# A nanobody against a DUF2325 protein

The target is a DUF2325 domain-containing protein from Bacillota, and the sequence used may be just one domain of it. The site spans a strand and the helix that follows it near the C-terminus. The binder is a 125-residue nanobody (VHH), numbered sequentially rather than by an antibody scheme.

Target: MSVVIIGGHERMERIYKDTGKKHGCKVKVFTKMQGNLMKRIGNPDYIVTFTDVVSHKLLDMTMKISRKKNIPNLRCHNSSLQALENALMEVKSNAKVNSLKKNQI

Starting nanobody: QVQLVESGGGVVQPGRSLRLSCAASGSTSSILSMGWYRQAPGKQRELVASILIELGETNYADSVKGRFTISRDNSKNTMYLQMNSLKPEDTAVYYCYAVPLFTNYDYDYDEYKYWGQGTQVTVSS

In silico complex, binder last:
Amino acid sequence: MSVVIIGGHERMERIYKDTGKKHGCKVKVFTKMQGNLMKRIGNPDYIVTFTDVVSHKLLDMTMKISRKKNIPNLRCHNSSLQALENALMEVKSNAKVNSLKKNQI
Amino acid sequence: QVQLVESGGGVVQPGRSLRLSCAASGSTSSILSMGWYRQAPGKQRELVASILIELGETNYADSVKGRFTISRDNSKNTMYLQMNSLKPEDTAVYYCYAVPLFTNYDYDYDEYKYWGQGTQVTVSS
């Protein structure tokens, strides 16, 4: 399962990646606006966006990308490590249920 | 459009048991998971237990593992929390919550959850 993490504190990027790996996720992290974000984000299964620490430009671009590519985006107002772990558990749970619905019908 | 009603709280002595109930009504067919948070005075709200509705998979906070059991009655739209070997540290307001299954939308993590009114659990001698 691939997840893109948007926003949060720049000093936490390595920790966000490591936390994603602990949950069995392939993770990319963008805490700042970058050129060609559409291409850099790719087509992850989910986006998790920390809205408490994110520039308006990065947030707006992420929302446009999510809508254009039909990638579910879970917006979290809390960028703590515990909040990330909680969000990843919910994303993983949602992915399991969606996988079962595809296999059953 | 989901309404949650909690019951079963009360005052008990340490070492005793309580069973909390959470009845769900409304548009319940699209719920991903349900569970319980608790909040003690002066502390942050914390996850206690959760259950995936379709899969039945459960998750527990470390502080309650082996003492609390979350379950669901398939003949009723009700979730339960069996709380055994209660300790004074378990004293809190317990909130039932539900998480909708999300698909191709943007979701606000804190606004898309449904919450009950809370039920007080007090463990004291």

All structures and outcomes here come from computational predictions of the interface, not from measurements. Each step mutates the template, meaning the best nanobody so far, and is compared with it.

At the start, the binder's CDR3 runs along target N73 to R75, while CDR1 and CDR2 face the stretch from target S93 onward.

## CDR2 and the middle of CDR3

Problem: What does L55->I, a change of branching in CDR2, do?

Solution: The modelled interaction stays about the same, and so the template is kept. Leucine and isoleucine both rest against target K96 and L100, as suits side chains of equal size and similar greasiness. A few contacts appear elsewhere, including binder F102 against target L74, without a net benefit.

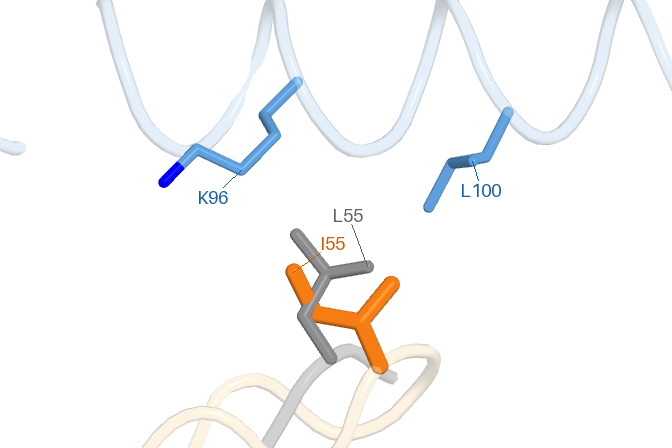
L55->I beside target K96 and L100, with the old side chain gray, the new one orange and target residues blue. In every panel, a dashed line is a polar contact in that particular model; the description keeps to bonds found in a majority of the models.

Problem: How does Y105->M in CDR3 fare?

Solution: There is no real change in the modelled interaction. The tyrosine only grazes target P72 and N73. The flexible methionine lies against target N70, I71 and P72, and its backbone hydrogen-bonds to target S66 and N73. Other losses, including the salt bridge from binder E57 to target K96, may offset this gain. The template stays.

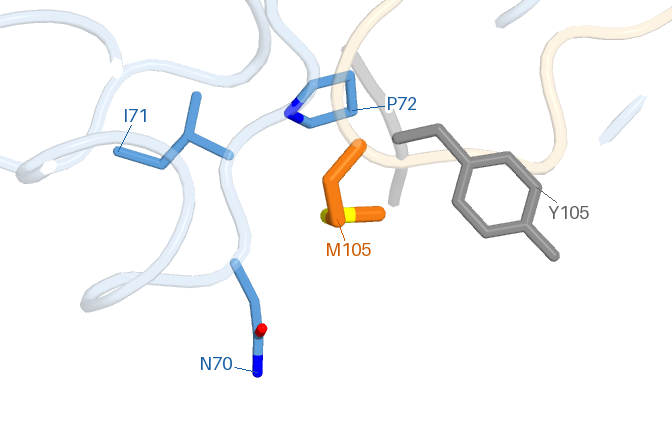
Y105->M with target N70, I71 and P72.

Problem: What follows from E54->I/Y107->Q, in CDR2 and CDR3?

Solution: The modelled interaction gets weaker, and the pair is dropped. In the template, binder E54 hardly reaches target V97, while Y107 pairs its backbone with target N73 and R75. Glutamine could in principle keep such bonds, but the variant cannot be placed reliably, and neither mutation can be singled out.

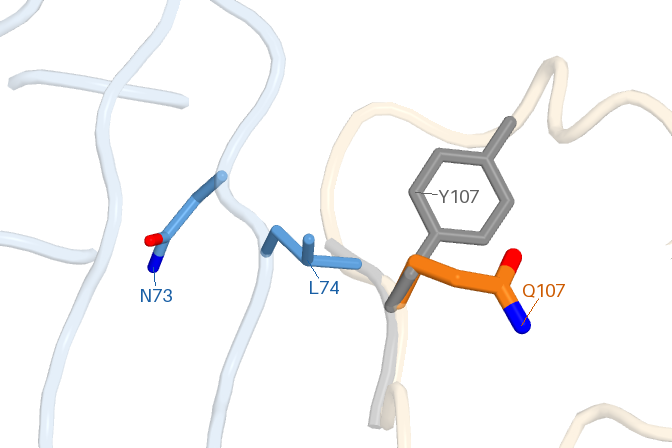
Y107->Q near target N73 and L74.

Problem: Does lengthening a CDR3 acid, D110->E, matter?

Solution: The modelled interaction holds level. Aspartate just brushes target H77, whereas glutamate, one carbon longer, leans on it and hydrogen-bonds to its backbone. Such a bond probably gains little over one to water, and the template keeps D110.

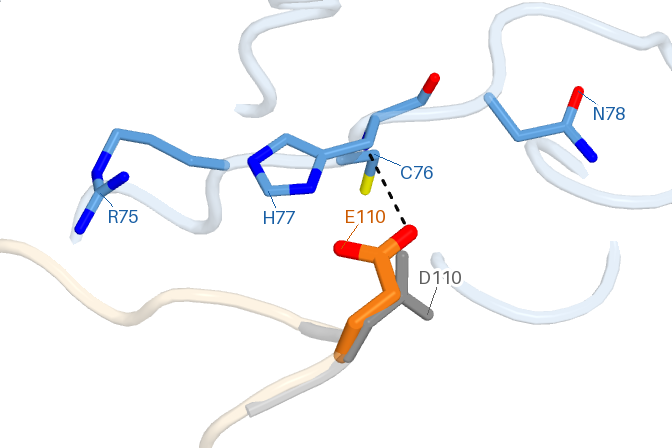
D110->E alongside target R75, C76, H77 and N78.

## The hydrophobic residues of the three loops

Problem: What is the effect of L32->Y/T103->S, in CDR1 and CDR3?

Solution: This pair weakens the modelled interaction and is set aside. Binder L32 sits against target S93, N94 and V97, and T103 is only just in reach of target P72. A tyrosine might crowd the helix, but with two mutations and no dependable structure, that remains a guess.

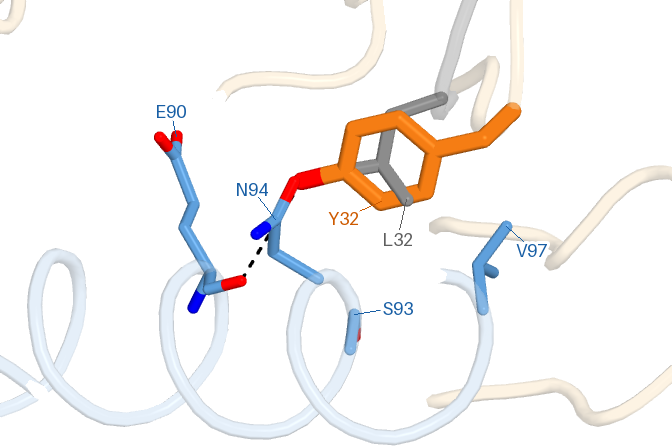
L32->Y facing target E90, S93, N94 and V97.

Problem: How does the complex respond to L52->H/Y107->E?

Solution: The modelled interaction becomes much weaker, so the template stands. Binder L52 in CDR2 had rested on target S93, and Y107 had paired with the strand. Both become more polar, and glutamate is a poorer strand former than tyrosine. Either change could matter, since the prediction settles on no clear arrangement.

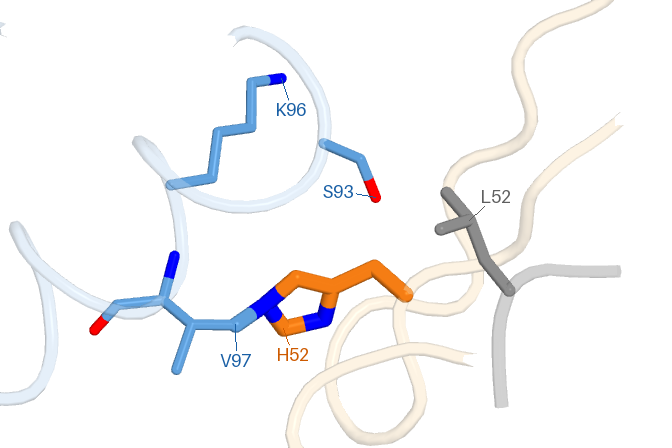
L52->H near target S93, K96 and V97.

Problem: What happens with F102->S/Y107->D, which replaces two CDR3 rings?

Solution: The modelled interaction weakens sharply, and the variant is discarded. Binder F102 nestles against target Y46, V91 and N94, a surface that serine is too small to cover. Aspartate at 107 also tends to disfavor a strand conformation. Both explanations are inferences, as the variant's position is uncertain.

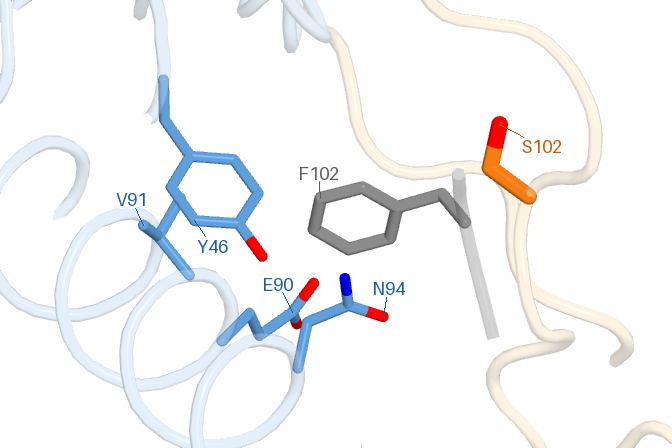
F102->S laid onto the template's pose, with target Y46, E90, V91 and N94.

Problem: What does a large ring do in CDR3, as in T103->W?

Solution: It leaves the modelled interaction essentially unchanged. Threonine skims target P72, and tryptophan makes no consistent contact with the target at all. The side chain probably points away from the interface, where bulk earns nothing. The template keeps T103.

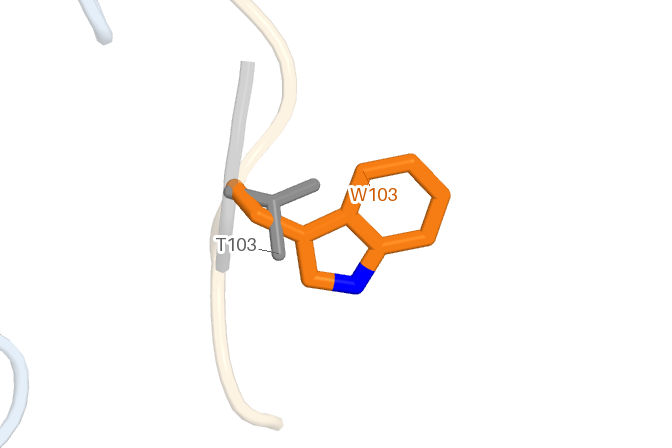
T103->W, with no target residue close enough to be drawn.

Problem: Where does F102->G/Y107->F leave the design?

Solution: The modelled interaction is weaker, and the template is retained. Position 107 loses only a hydroxyl, which its backbone bonds do not use. Position 102 loses the whole side chain that met target Y46 and V91, and gains flexibility. No trustworthy structure emerges to show how the cost divides.

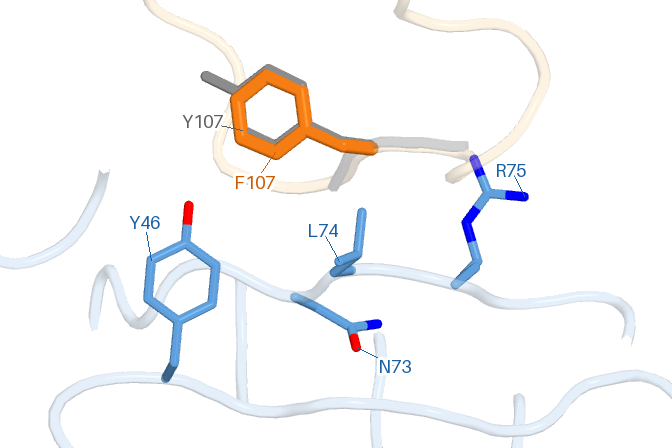
Y107->F among target Y46, N73, L74 and R75.

Problem: What comes of F102->M/K113->E, both in CDR3?

Solution: A much weaker modelled interaction results, and neither mutation is kept. Methionine is hydrophobic but lacks the flat ring of binder F102. Binder K113 forms a salt bridge with target E90, so glutamate there would bring like charges together. The complex is too uncertain to separate these possible causes.

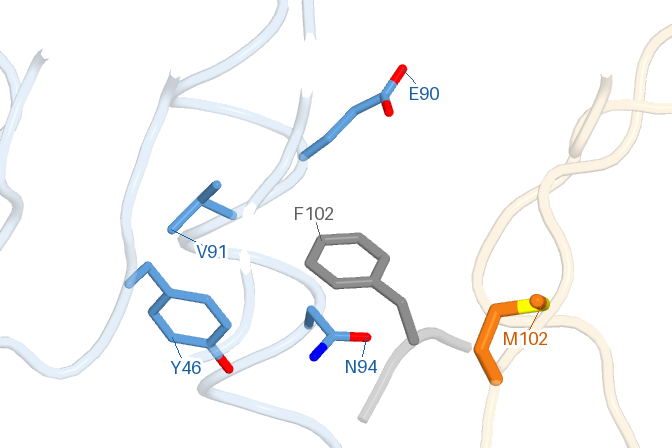
F102->M superimposed on the template's pose, with target Y46, E90, V91 and N94.

## Along the target's helix and strand

Problem: What does E54->Y/V99->G do to CDR2 and the base of CDR3?

Solution: The modelled interaction loses strength, and the template stays. Binder E54 and V99 make only glancing contact, with target V97 and E90 respectively, and the variant has no well-defined placement. The contacts do not explain the loss, though glycine could loosen the loop.

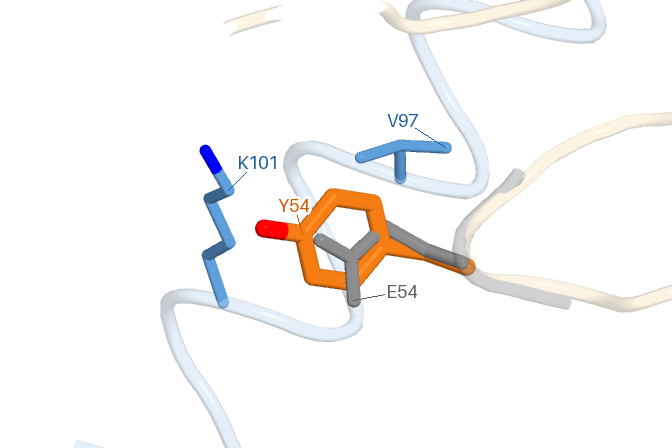
E54->Y laid onto the template's pose, near target V97 and K101.

Problem: And V99->H on its own?

Solution: The modelled interaction is about as strong as before. Histidine reaches further than valine and settles against target E90, which also gains a hydrogen bond from binder S33. However, binder Y109 loses its bond to that glutamate, and binder E57 its salt bridge to target K96. The exchange appears even, and V99 remains.

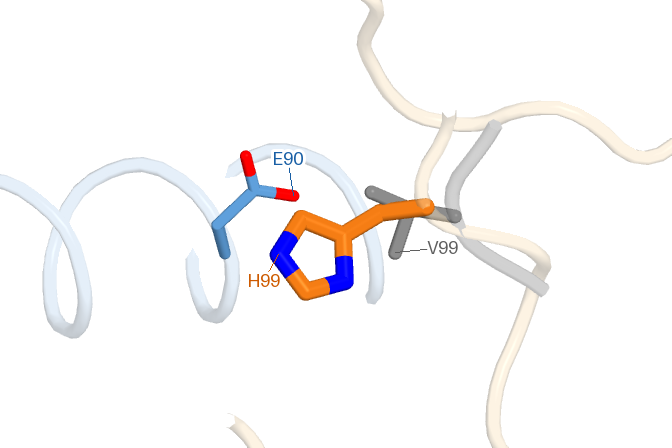
V99->H next to target E90.

Problem: What is the result of L52->P/D106->W, in CDR2 and CDR3?

Solution: The modelled interaction gets stronger, and this variant becomes the template. Proline keeps the leucine's contact with target S93 and may stiffen CDR2. Aspartate had only skirted the strand, whereas tryptophan lies against target M63, N73 and R75, plausibly because a broad ring suits a methionine and the long arm of an arginine.

The whole nanobody also shifts. Binder S33 now meets target S93 and N94, and framework Y37 reaches target N86, while the salt bridge from binder E57 to target K96 goes. Neither mutation is tested alone, so the credit belongs to the pair.

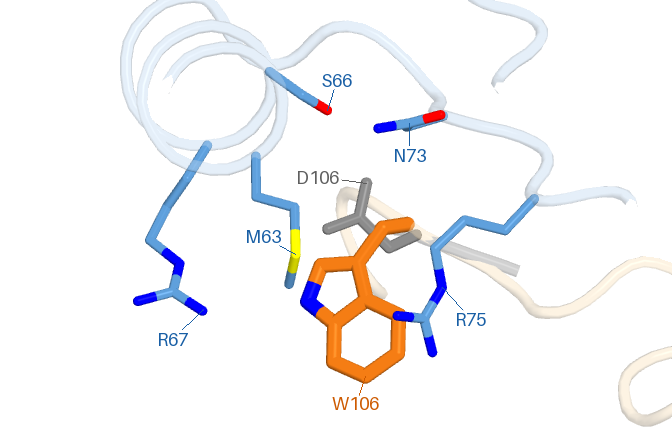
D106->W with target M63, S66, R67, N73 and R75.

Problem: In this new pose, what does L101->M in CDR3 do?

Solution: It strengthens the modelled interaction and joins the template. Neither leucine nor methionine holds a steady contact with the target here, so direct contacts do not explain the gain. The loop may settle differently: binder V99 now meets target E90 and F102 meets target L74, although binder D108 loses its salt bridge to target R75.

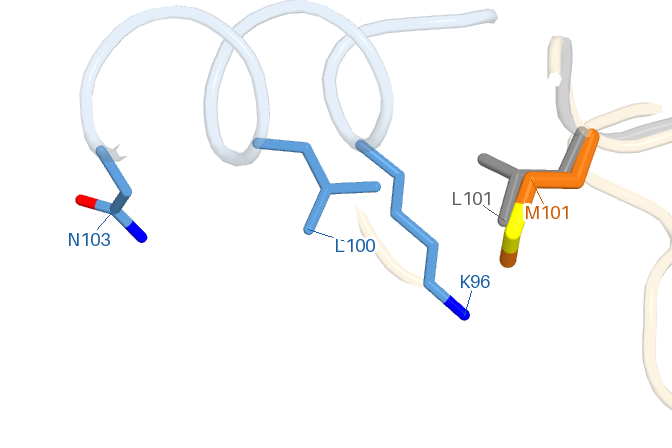
L101->M with target K96, L100 and N103.

Problem: How does D108->N/Y109->F, removing a charge and a hydroxyl from CDR3, turn out?

Solution: The modelled interaction grows stronger, and both mutations are carried forward. Binder D108 was by now only marginally in contact with target R75, and asparagine is similarly loose. Phenylalanine at 109 gives up the hydrogen bond to target E90. It keeps the backbone pairing with target R75 and the ring contacts with target L74, C76, A87 and E90, and adds target N86. This largely nonpolar spot may suit a plain ring, but the two mutations are not separated.

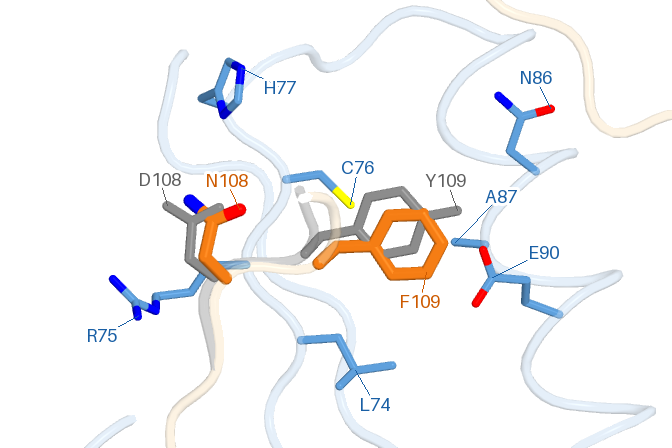
D108->N/Y109->F with target L74, R75, C76, H77, N86, A87 and E90.

## CDR1 and CDR2 around target S93

Problem: What does an extra methyl group in CDR1, S33->T, do?

Solution: The modelled interaction gets far weaker, so S33 stays. Threonine keeps the hydrogen bond to target N94 but loses serine's contact with target S93. Binder L32 also parts from target N94, P52 from target S93, and E57 loses its backbone bond to target K92. The branch seems to push both loops away from a closely fitted helix.

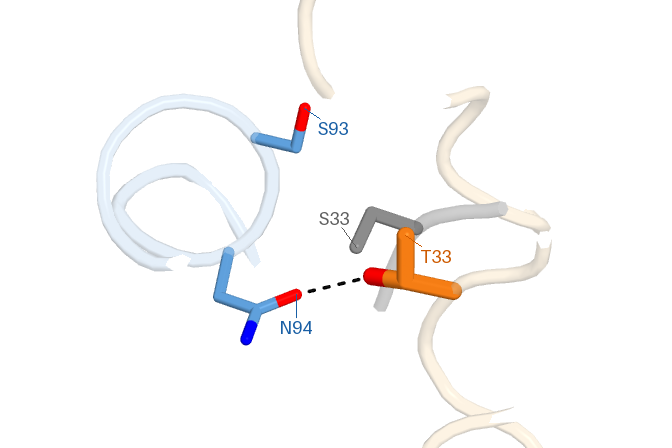
S33->T beside target S93 and N94.

Problem: What about adding a side chain in CDR2 with G56->S?

Solution: The modelled interaction drops steeply, and the glycine is retained. Glycine lightly touches target K92, S93 and A95, while serine has no lasting contact. Next door, binder E57 loses both its backbone bond and its close fit with target K92, and binder S33 leaves target S93. Glycine probably allows a turn that serine cannot easily adopt.

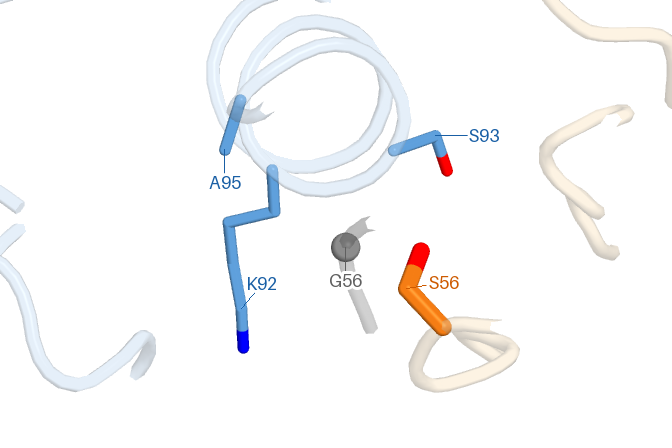
G56->S near target K92, S93 and A95.

Problem: What is the outcome of S50->Y/F102->V, in CDR2 and CDR3?

Solution: The modelled interaction is greatly weakened, and the template is unchanged. Binder S50 hydrogen-bonds to target S93, and F102 now sits among target Y46, P72, L74 and V97. Tyrosine may be too large for the first spot and valine too small for the second, but no reliable structure shows which matters.

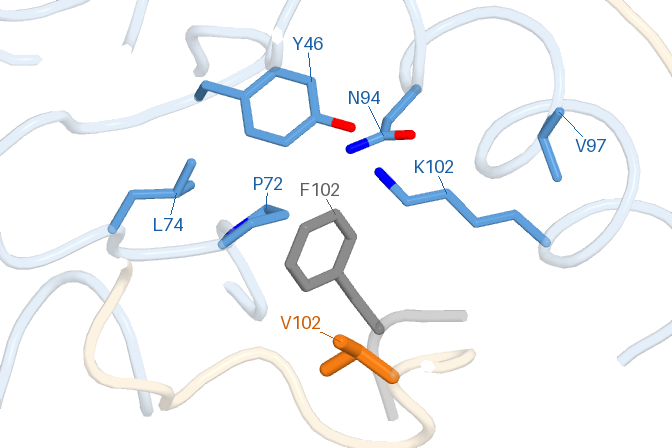
F102->V with target Y46, P72, L74, N94, V97 and K102.

## What the target asks of a binder

The best design carries L52->P/L101->M/D106->W/D108->N/Y109->F. Its modelled interaction is far stronger than that of the starting nanobody, and its interface is confidently predicted.

Final nanobody: QVQLVESGGGVVQPGRSLRLSCAASGSTSSILSMGWYRQAPGKQRELVASIPIELGETNYADSVKGRFTISRDNSKNTMYLQMNSLKPEDTAVYYCYAVPMFTNYWYNFDEYKYWGQGTQVTVSS

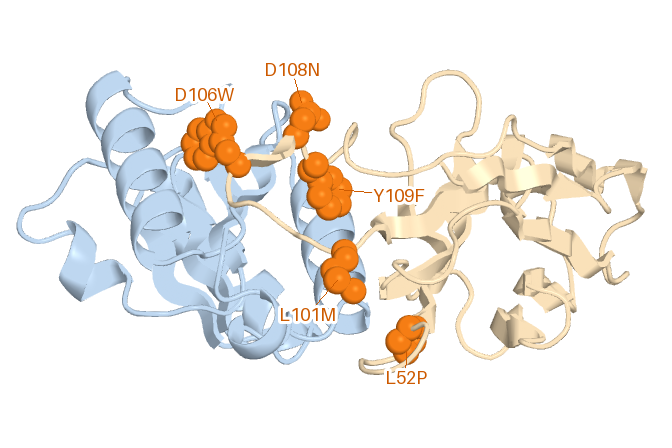
The final complex, with the target pale blue, the binder pale orange and side chains that differ from the start as orange spheres.

The predictions favor a CDR3 that pairs its backbone with target N73 and R75 and lines that strand with aromatic rings. Binder W106 covers target L59 and M63, F109 lies between target L74, C76 and A87, and F102 meets target Y46, P72, L74 and V97. Every variant replacing F102 or Y107 does worse, though always with a second mutation present.

Against the helix, the predictions favor compact residues: serines at binder 33 and 50 to bond with target N94 and S93, proline at 52, and glycine at 56 beside E57, which holds target K92. Target E90 is met by a salt bridge from binder K113 and a hydrogen bond from Y37, and framework residues 44 to 47 extend the interface to target Q82 and N86. Methionine is favored over leucine at binder 101, apparently indirectly.

The clearest thing to avoid is added bulk at binder 33 or 56. Removing the CDR3 rings at 102 and 107 or reversing the charge at 113 also looks risky. The mutations tried at binder 55, 105 and 110 bring no predicted gain, even where they add contacts.